The target is a YopX family protein from Megamonas funiformis, and the sequence used may represent a single domain. The binding site spans a set of strands, nearby loops and a helical region, and mixes aromatic and aliphatic side chains with several acidic ones.

Target sequence: MDKILFRAKEKKNNTWVYGSYIQKGDTHLILPKGQYRSKKIHLYTLGQYVTTDPYGHDVYEGDILNVDDEYLALVDFDNERRGFVLNSTTLNEPFEDSITEFYVGGNKYDNPELVEEIEKRE

The binder is a nanobody of 113 residues, numbered sequentially along the chain rather than by an antibody scheme.

Starting design: EVQLVESGGGVVQPGGSLRLSCVASRIISNLLFMAWYRQTPGNQRDWLATIIGKRFTIYADSVKGRFTVSRDNAKNTVYLQMNSLRPEDTALYYCRDTLYDYWGQGTLVTVSS

Modelled complex:
């Protein structure tokens, strides 16, 4: 089932909030599911839901995946392809159903050490 | 709800070894990204190592070659084997589940004569 969801870090406490993205002028907000009050967010952390991994964890833009127990990849958006891609040192591939074994373990905002590993040449 | 408990800390002489353990309070088959950090008084927690899945490991340069992370899925436990310990390794050591951002309370390692 496809979802239209976003996440971002809330400005008040720097924790992840999930829901609908709302822009009021220069203010950026997420309205969490089932709530009436929106939360001010750090815009640079905003990411869209992409898919759910085989373990049932939702995958968002900016997440770091283990792929085939072989490499780490960043979930990114490619403006040329107008779609989500997996970025690693060896691959830039569309994030379609062609990738069979993966799971979420972090994200680029909370896990900069994993980004450094992705950026290392192999 | 998961709690992580570190153990195995203690006092050791320079050049010695310790093995730290991090065990979840409940069996959780999905703990796929586990990391070790350390902290000295007045400083932020420094990342040391991460184990991903069964055997995909990465290390900070400061400990590469001296520290080894491993796991035992049957015991829901992650280990940090620390060899060739130095006084500057004296710290409070934490494990972390990076997916859910759970932290343990820490285990103290003191390296001194």
């Amino acid at each position: 089932m496809d979802k239209i969801l976003f996440r971002a870090k809330e400005k008040k406490n720097n924790t992840w909030v999930y829901g609908s993205y709302i822009q009021k002028g220069d203010t950026h907000l997420i309205l969490p599911k089932g709530q009436y009050r929106s939360k001010k967010i750090h815009l640079y952390t905003l990411g869209q839901y992409v898919t759910t991994d085989p373990y049932g964890h939702d995958v968002y833009e900016g997440d770091i995946l283990n792929v085939d127990d072989e490499y780490l990849a960043l979930v990114d958006f490619d403006n040329e392809r107008r779609g989500f891609v997996l970025n690693s040192t060896t691959l830039n591939e569309p994030f379609e159903d062609s990738i069979t074994e993966f799971y979420v373990g972090g994200n680029k905002y909370d896990n900069p050490e994993l980004v450094e590993e992705i950026e290392k040449r192999e | 709800e998961v709690q992580l408990v570190e153990s195995g800390g203690g006092v050791v002489q320079p050049g010695g070894s310790l093995r730290l353990s991090c065990v979840a309070s409940r069996i959780i088959s999905n703990l796929l990204f586990m990391a070790w950090y350390r902290q000295t008084p007045g400083n932020q927690r420094d990342w040391l190592a991460t184990i991903i899945g069964k055997r995909f490991t990465i290390y900070a340069d400061s400990v590469k070659g001296r520290f080894t992370v491993s796991r035992d899925n049957a015991k829901n436990t992650v280990y940090l084997q620390m060899n060739s310990l130095r006084p500057e390794d004296t710290a409070l050591y934490y494990c972390r589940d990076t997916l859910y951002d759970y932290w343990g309370q820490g285990t103290l390692v003191t390296v001194s004569s």

All structures here are modelled, so every effect on binding is a prediction and not a measurement.

In the starting complex, binder F33 in CDR1 rests against target N66, L72, Y103, G105 and L114. CDR2 covers the region around target N66 and L72, while CDR3 meets H57, V104 and G105. Each variant is compared with the current lead, initially the starting design.

## Variant 1: I58D

With I58D, predicted affinity decreases sharply. Binder I58, in CDR2, packs against target E117, whereas the variant has no reliable bound pose. Aspartate removes nonpolar surface and would put a negative charge beside a glutamate, either of which could explain the loss.

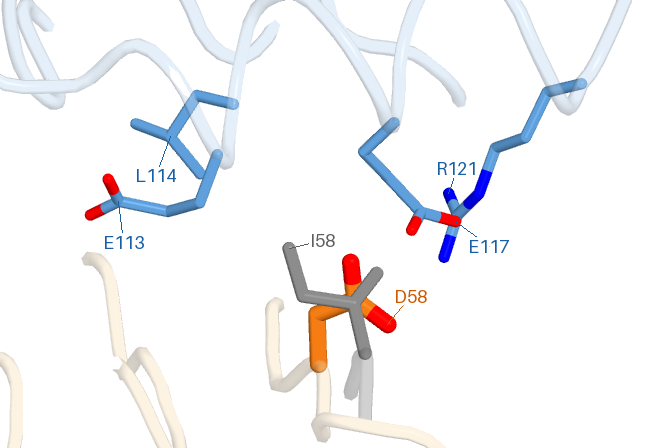
I58D near target E113, L114 and E117, with the old side chain in gray, the new one in orange and target residues in blue. Dashes in these pictures mark polar contacts in a single prediction; the description keeps to bonds found in a majority of the models.

## Variant 2: L32I+F33Y

L32I+F33Y gives a large predicted loss. In CDR1, binder L32 lies against target Y55 and Y103, next to the broad contact made by F33. The altered nanobody cannot be placed with confidence. Branching at 32 or a hydroxyl at 33 might disturb the fit, but their effects cannot be separated.

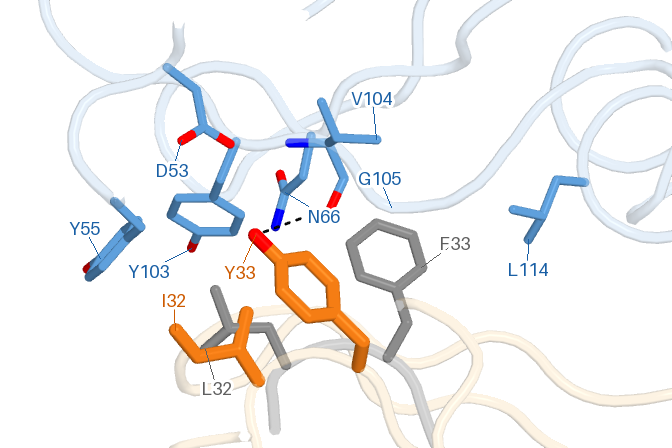
L32I+F33Y with target Y55, N66, Y103, G105 and L114.

## Variant 3: G53A

G53A makes the modelled interaction much weaker. The backbone of binder G53, in CDR2, hydrogen-bonds to target Y103, and no dependable complex emerges with alanine. Since only a methyl group is added, the loop may have little room here or need a conformation that glycine adopts most easily.

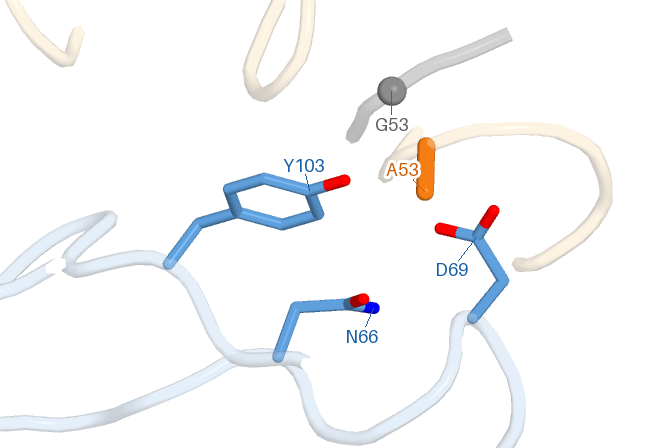
G53A beside target N66, D69 and Y103.

## Variant 4: T98N+L99Q

T98N+L99Q is expected to hurt badly. In CDR3, binder T98 hydrogen-bonds to the backbone of target G105, and L99 packs against H57, V104 and G105. With amides at both positions, the binding geometry is uncertain. The pair may sacrifice both a well-placed hydroxyl and nonpolar packing.

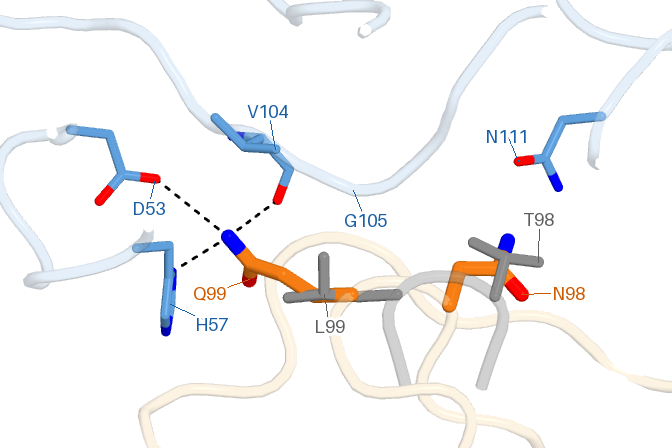
T98N+L99Q with target H57, V104, G105 and N111.

## Variant 5: F33L+G53Y

The F33L+G53Y variant is far less likely to bind, by the model. No convincing arrangement replaces the packing of binder F33 or the bond from G53 to target Y103. Leucine offers less surface than phenylalanine, and tyrosine adds bulk where even alanine fares poorly, so either could be responsible.

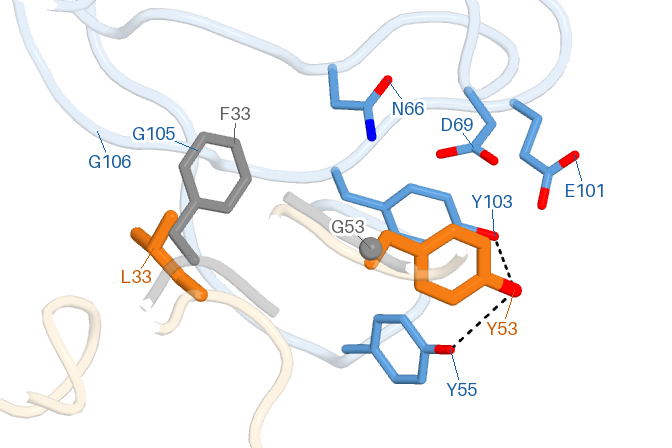
F33L+G53Y among target Y55, N66, D69, Y103 and G105.

## Variant 6: F33I+R96K

Predicted affinity decreases with F33I+R96K. Binder R96, in CDR3, only grazes target D110 and N111, and lysine preserves its charge. Losing the well-packed ring at 33 therefore seems the likelier cause, although the substitutions are made together and the resulting pose is too uncertain to interpret.

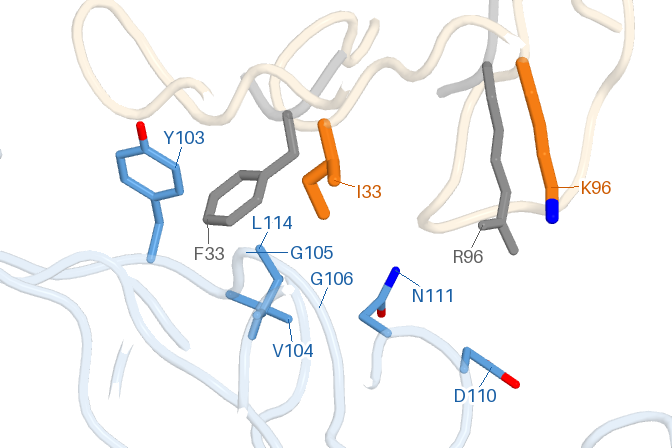
F33I+R96K with target Y103, G105, D110, N111 and L114.

## Variant 7: I58N

I58N brings a large predicted loss. The packing of binder I58 on target E117 again gives way to an ill-defined complex. Asparagine is neutral, so charge repulsion cannot account for both this result and I58D. A need for isoleucine's nonpolar bulk would explain both.

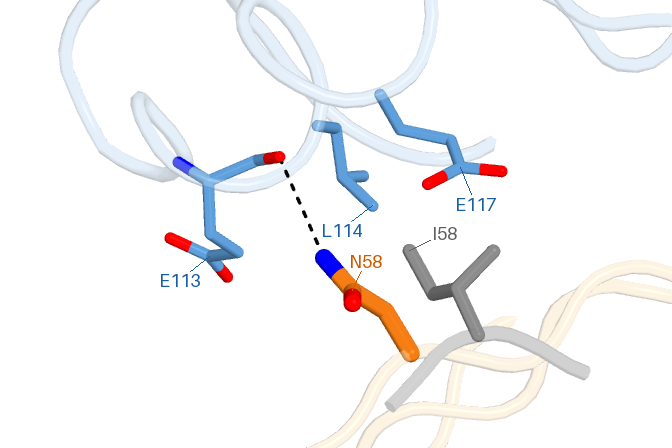
I58N facing target E113, L114 and E117.

## Variant 8: N30D+I58A

The modelled interaction gets much weaker with N30D+I58A, and the nanobody finds no trustworthy position. In the current lead, binder N30 in CDR1 only brushes target Y55. Alanine would strip away most of the side chain that meets target E117, which fits the earlier losses at 58, though a contribution from N30D cannot be excluded.

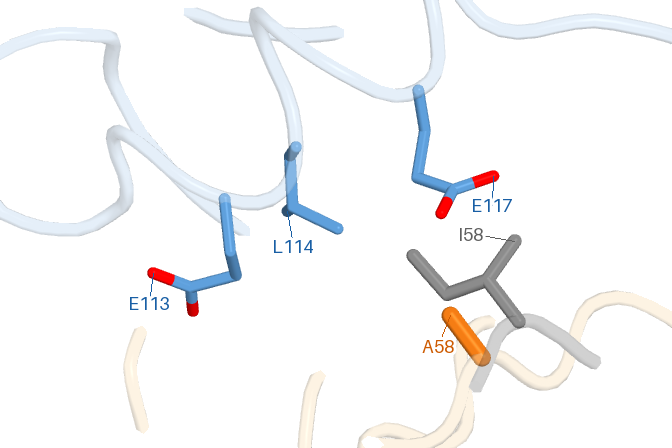
I58A near target E113, L114 and E117.

## Variant 9: T98N

On its own, T98N is expected to hurt. Asparagine can form hydrogen bonds, but no reliable pose shows it replacing the bond from binder T98 to target G105. Its polar group sits farther from the backbone, which may spoil the geometry. The loss is smaller than for T98N+L99Q, suggesting that glutamine at 99 carries its own cost.

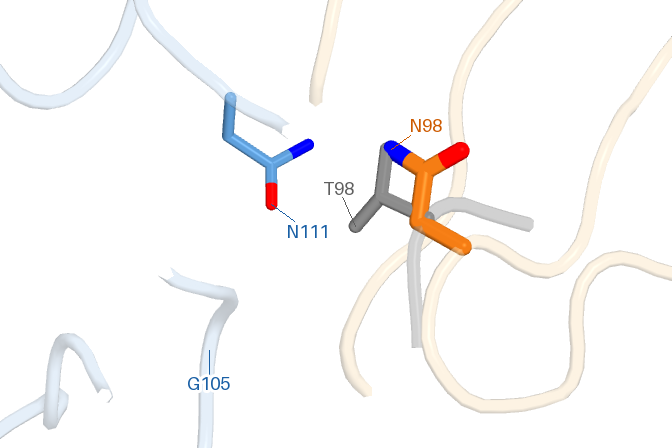
T98N beside target G105 and N111.

## Variant 10: G53M

G53M sharply lowers predicted affinity. The bond from binder G53 to target Y103 cannot be assessed in the poorly defined complex. A flexible side chain thus offers no remedy for what alanine disturbs, consistent with a preference for no side chain at all.

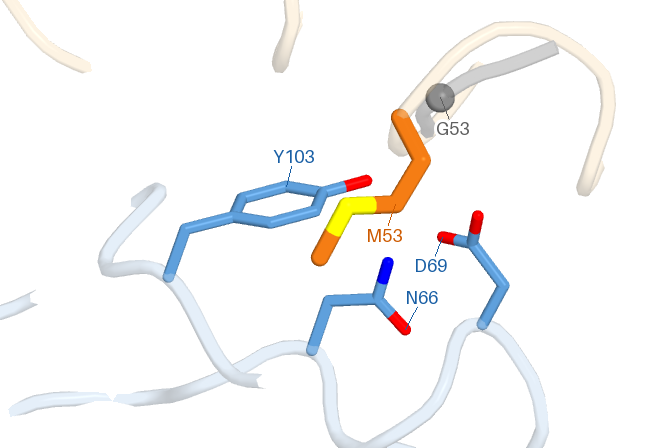
G53M near target N66, D69 and Y103, with the variant laid onto the earlier design's pose.

## Variant 11: F33I+G53R

By the model, F33I+G53R is much less likely to bind. It alters both the F33 packing surface and the glycine beside target Y103, and yields no credible pose. The loss exceeds that of F33I+R96K, hinting that arginine at 53 is unfavorable despite the nearby acidic target D69.

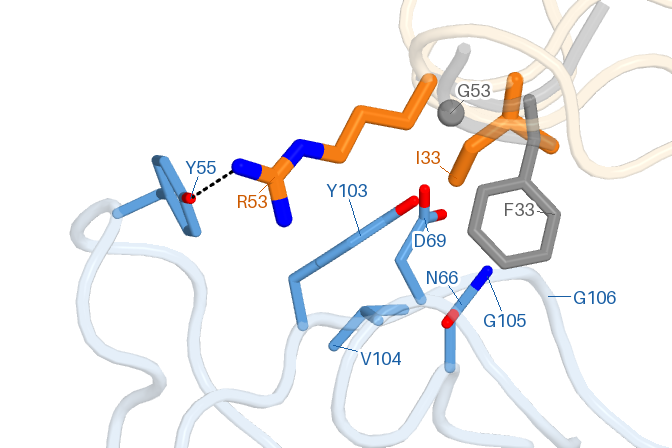
F33I+G53R among target N66, D69, Y103 and G105.

## Variant 12: L99E

L99E produces a large predicted loss. Binder L99 covers target H57, V104 and G105, whereas the glutamate variant has no well-supported placement. A carboxylate is costly to remove from water and probably suits this partly nonpolar patch poorly. The starting design remains the current lead.

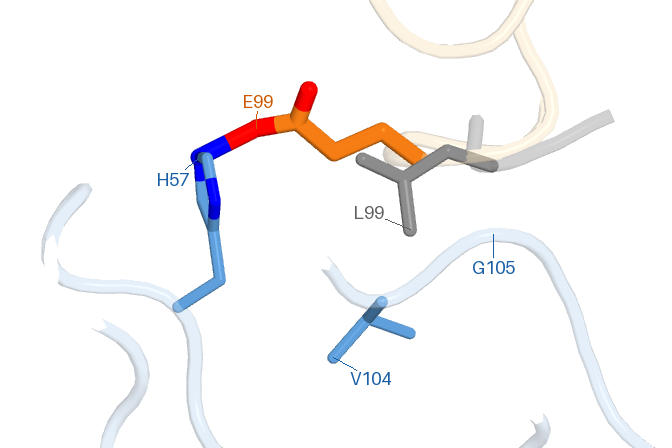
L99E against target H57, V104 and G105.

## Variant 13: L31F+L99Y

With L31F+L99Y, predicted affinity increases. Binder Y99 keeps leucine's packing on target H57, V104 and G105 and adds a hydrogen bond between its backbone and that of G105. In CDR1, L31 has no consistent target contact, while F31 lightly touches Y103.

The aromatic ring at 99 may seat CDR3 more closely against the strand, but neither substitution is tested alone. Both are carried forward in the current lead.

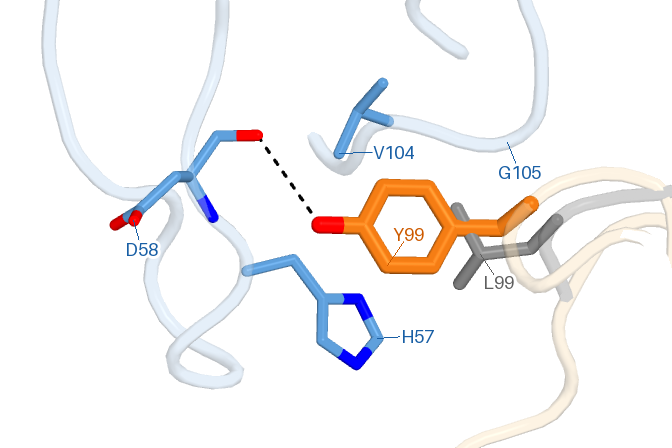
L99Y with target H57, D58, V104 and G105.

## Variant 14: T98L

T98L weakens the modelled interaction. Leucine cannot make threonine's side-chain bond to target G105 and has only marginal contact with N111. Binder Y99 also loses its packing and backbone bond with G105, and F33 loses N66.

Contacts gained elsewhere (binder L32 with target Y55, F33 with G106, and an I52 backbone bond to N66) do not compensate. Together with T98N, this suggests that threonine's short reach and hydroxyl hold CDR3 in place. The substitution is dropped.

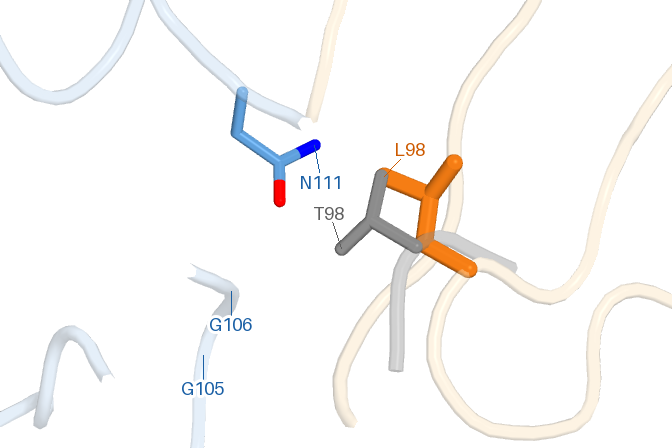
T98L near target G105, G106 and N111.

## Variant 15: I52P

I52P gives a large predicted gain. In CDR2, proline retains isoleucine's packing on target N66 and L72 and adds a backbone hydrogen bond to N66, necessarily through its carbonyl. Further packing appears between binder W47 and target E117, T50 and L114, and R55 and D69.

Proline restricts the backbone, and the spread of new contacts suggests that it holds CDR2 in a shape that fits the site. This variant becomes the current lead.

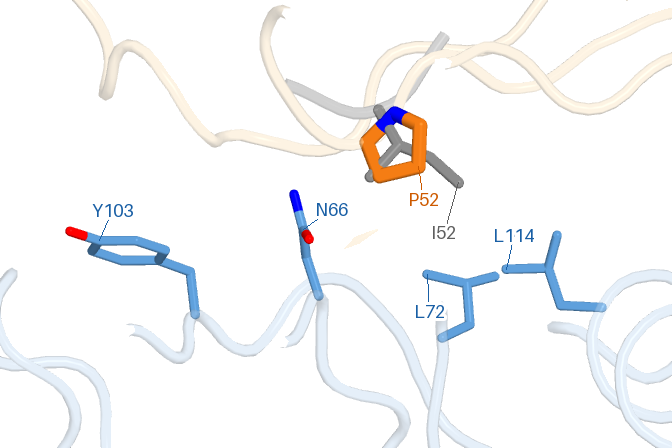
I52P with target N66, L72, Y103 and L114.

## Variant 16: N30D

The modelled interaction gets stronger with N30D, which is retained in the current lead. Binder residue 30 makes only glancing contact with target Y55 before and after, so the contacts do not explain the gain. The result points toward I58A as the cause of the loss in variant 8, although the background now differs.

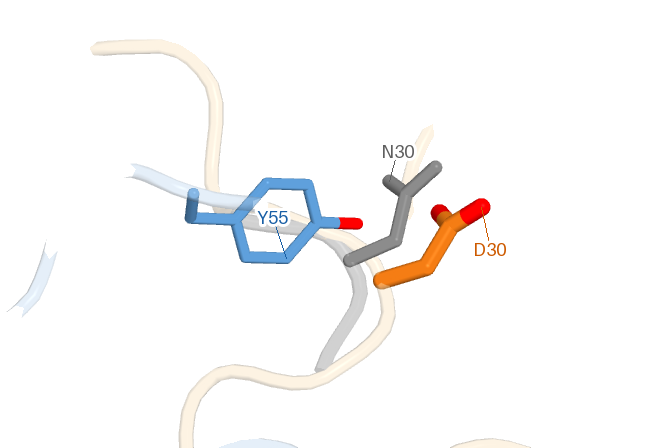
N30D beside target Y55.

## Variant 17: F33W+P52Y

F33W+P52Y decreases predicted affinity. Binder W33 keeps phenylalanine's contacts and also reaches target I64 and Y103. Y52 still packs on N66 and L72 but lacks proline's backbone bond to N66.

Elsewhere, the backbones of binder D30 and G53 gain bonds to target Y103, and F31 moves from D69 to H57. Binder S29 loses its packing on Y55, and Y37 its bond to E113. The larger rings may shift the nanobody, or the loop may miss proline's rigidity. The pair is not kept.

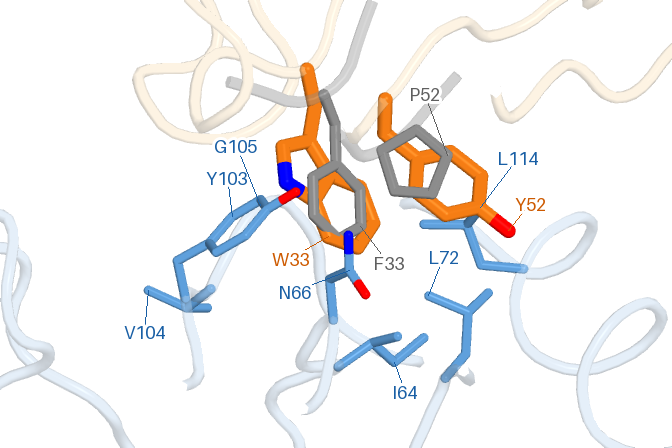
F33W+P52Y among target I64, N66, L72, Y103 and L114.

## The final design

The best design overall is variant 16, which carries N30D+L31F+I52P+L99Y. Its predicted binding is much stronger than that of the starting design, and its interface is modelled with confidence.

Final design: EVQLVESGGGVVQPGGSLRLSCVASRIISDFLFMAWYRQTPGNQRDWLATIPGKRFTIYADSVKGRFTVSRDNAKNTVYLQMNSLRPEDTALYYCRDTYYDYWGQGTLVTVSS

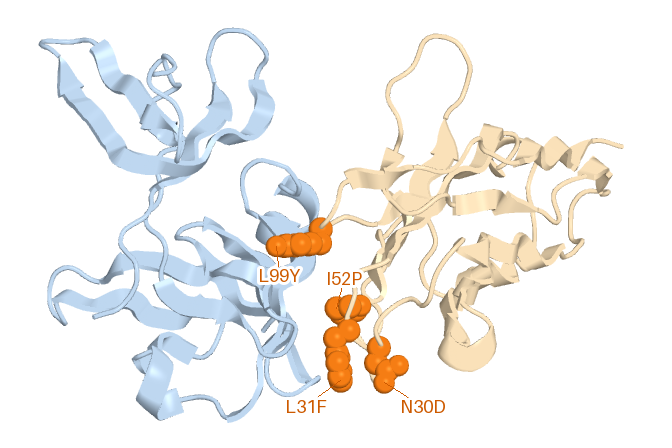
The whole final complex, with the target in pale blue, the binder in pale orange and side chains that differ from the start as orange spheres.

## What the target favors

The predictions favor a binder that covers the strand surface around target N66, L72 and G105. Binder F33 lies at its center and F56 packs alongside. Phenylalanine is the best-supported choice at 33, although every replacement there comes with another substitution.

In CDR2, the predictions favor proline at 52, glycine at 53 and a sizeable nonpolar residue such as isoleucine at 58. In CDR3, they favor threonine at 98 to bond with the G105 backbone, and a residue at 99 that packs well, with tyrosine favored in combination with F31. Aspartate at 30 is also expected to help.

Polar contacts complete the final model: binder Y37 with target E113, D61 with K120, Y100 with H57, and the K54 and R55 backbones with D69. None is tested by direct substitution.

The changes to avoid, by the model, are adding a side chain at 53, placing a small or polar residue at 58, replacing T98 with asparagine or leucine, and putting glutamate, or probably glutamine, at 99. Enlarging 33 and 52 together is also disfavored, even though it creates new contacts.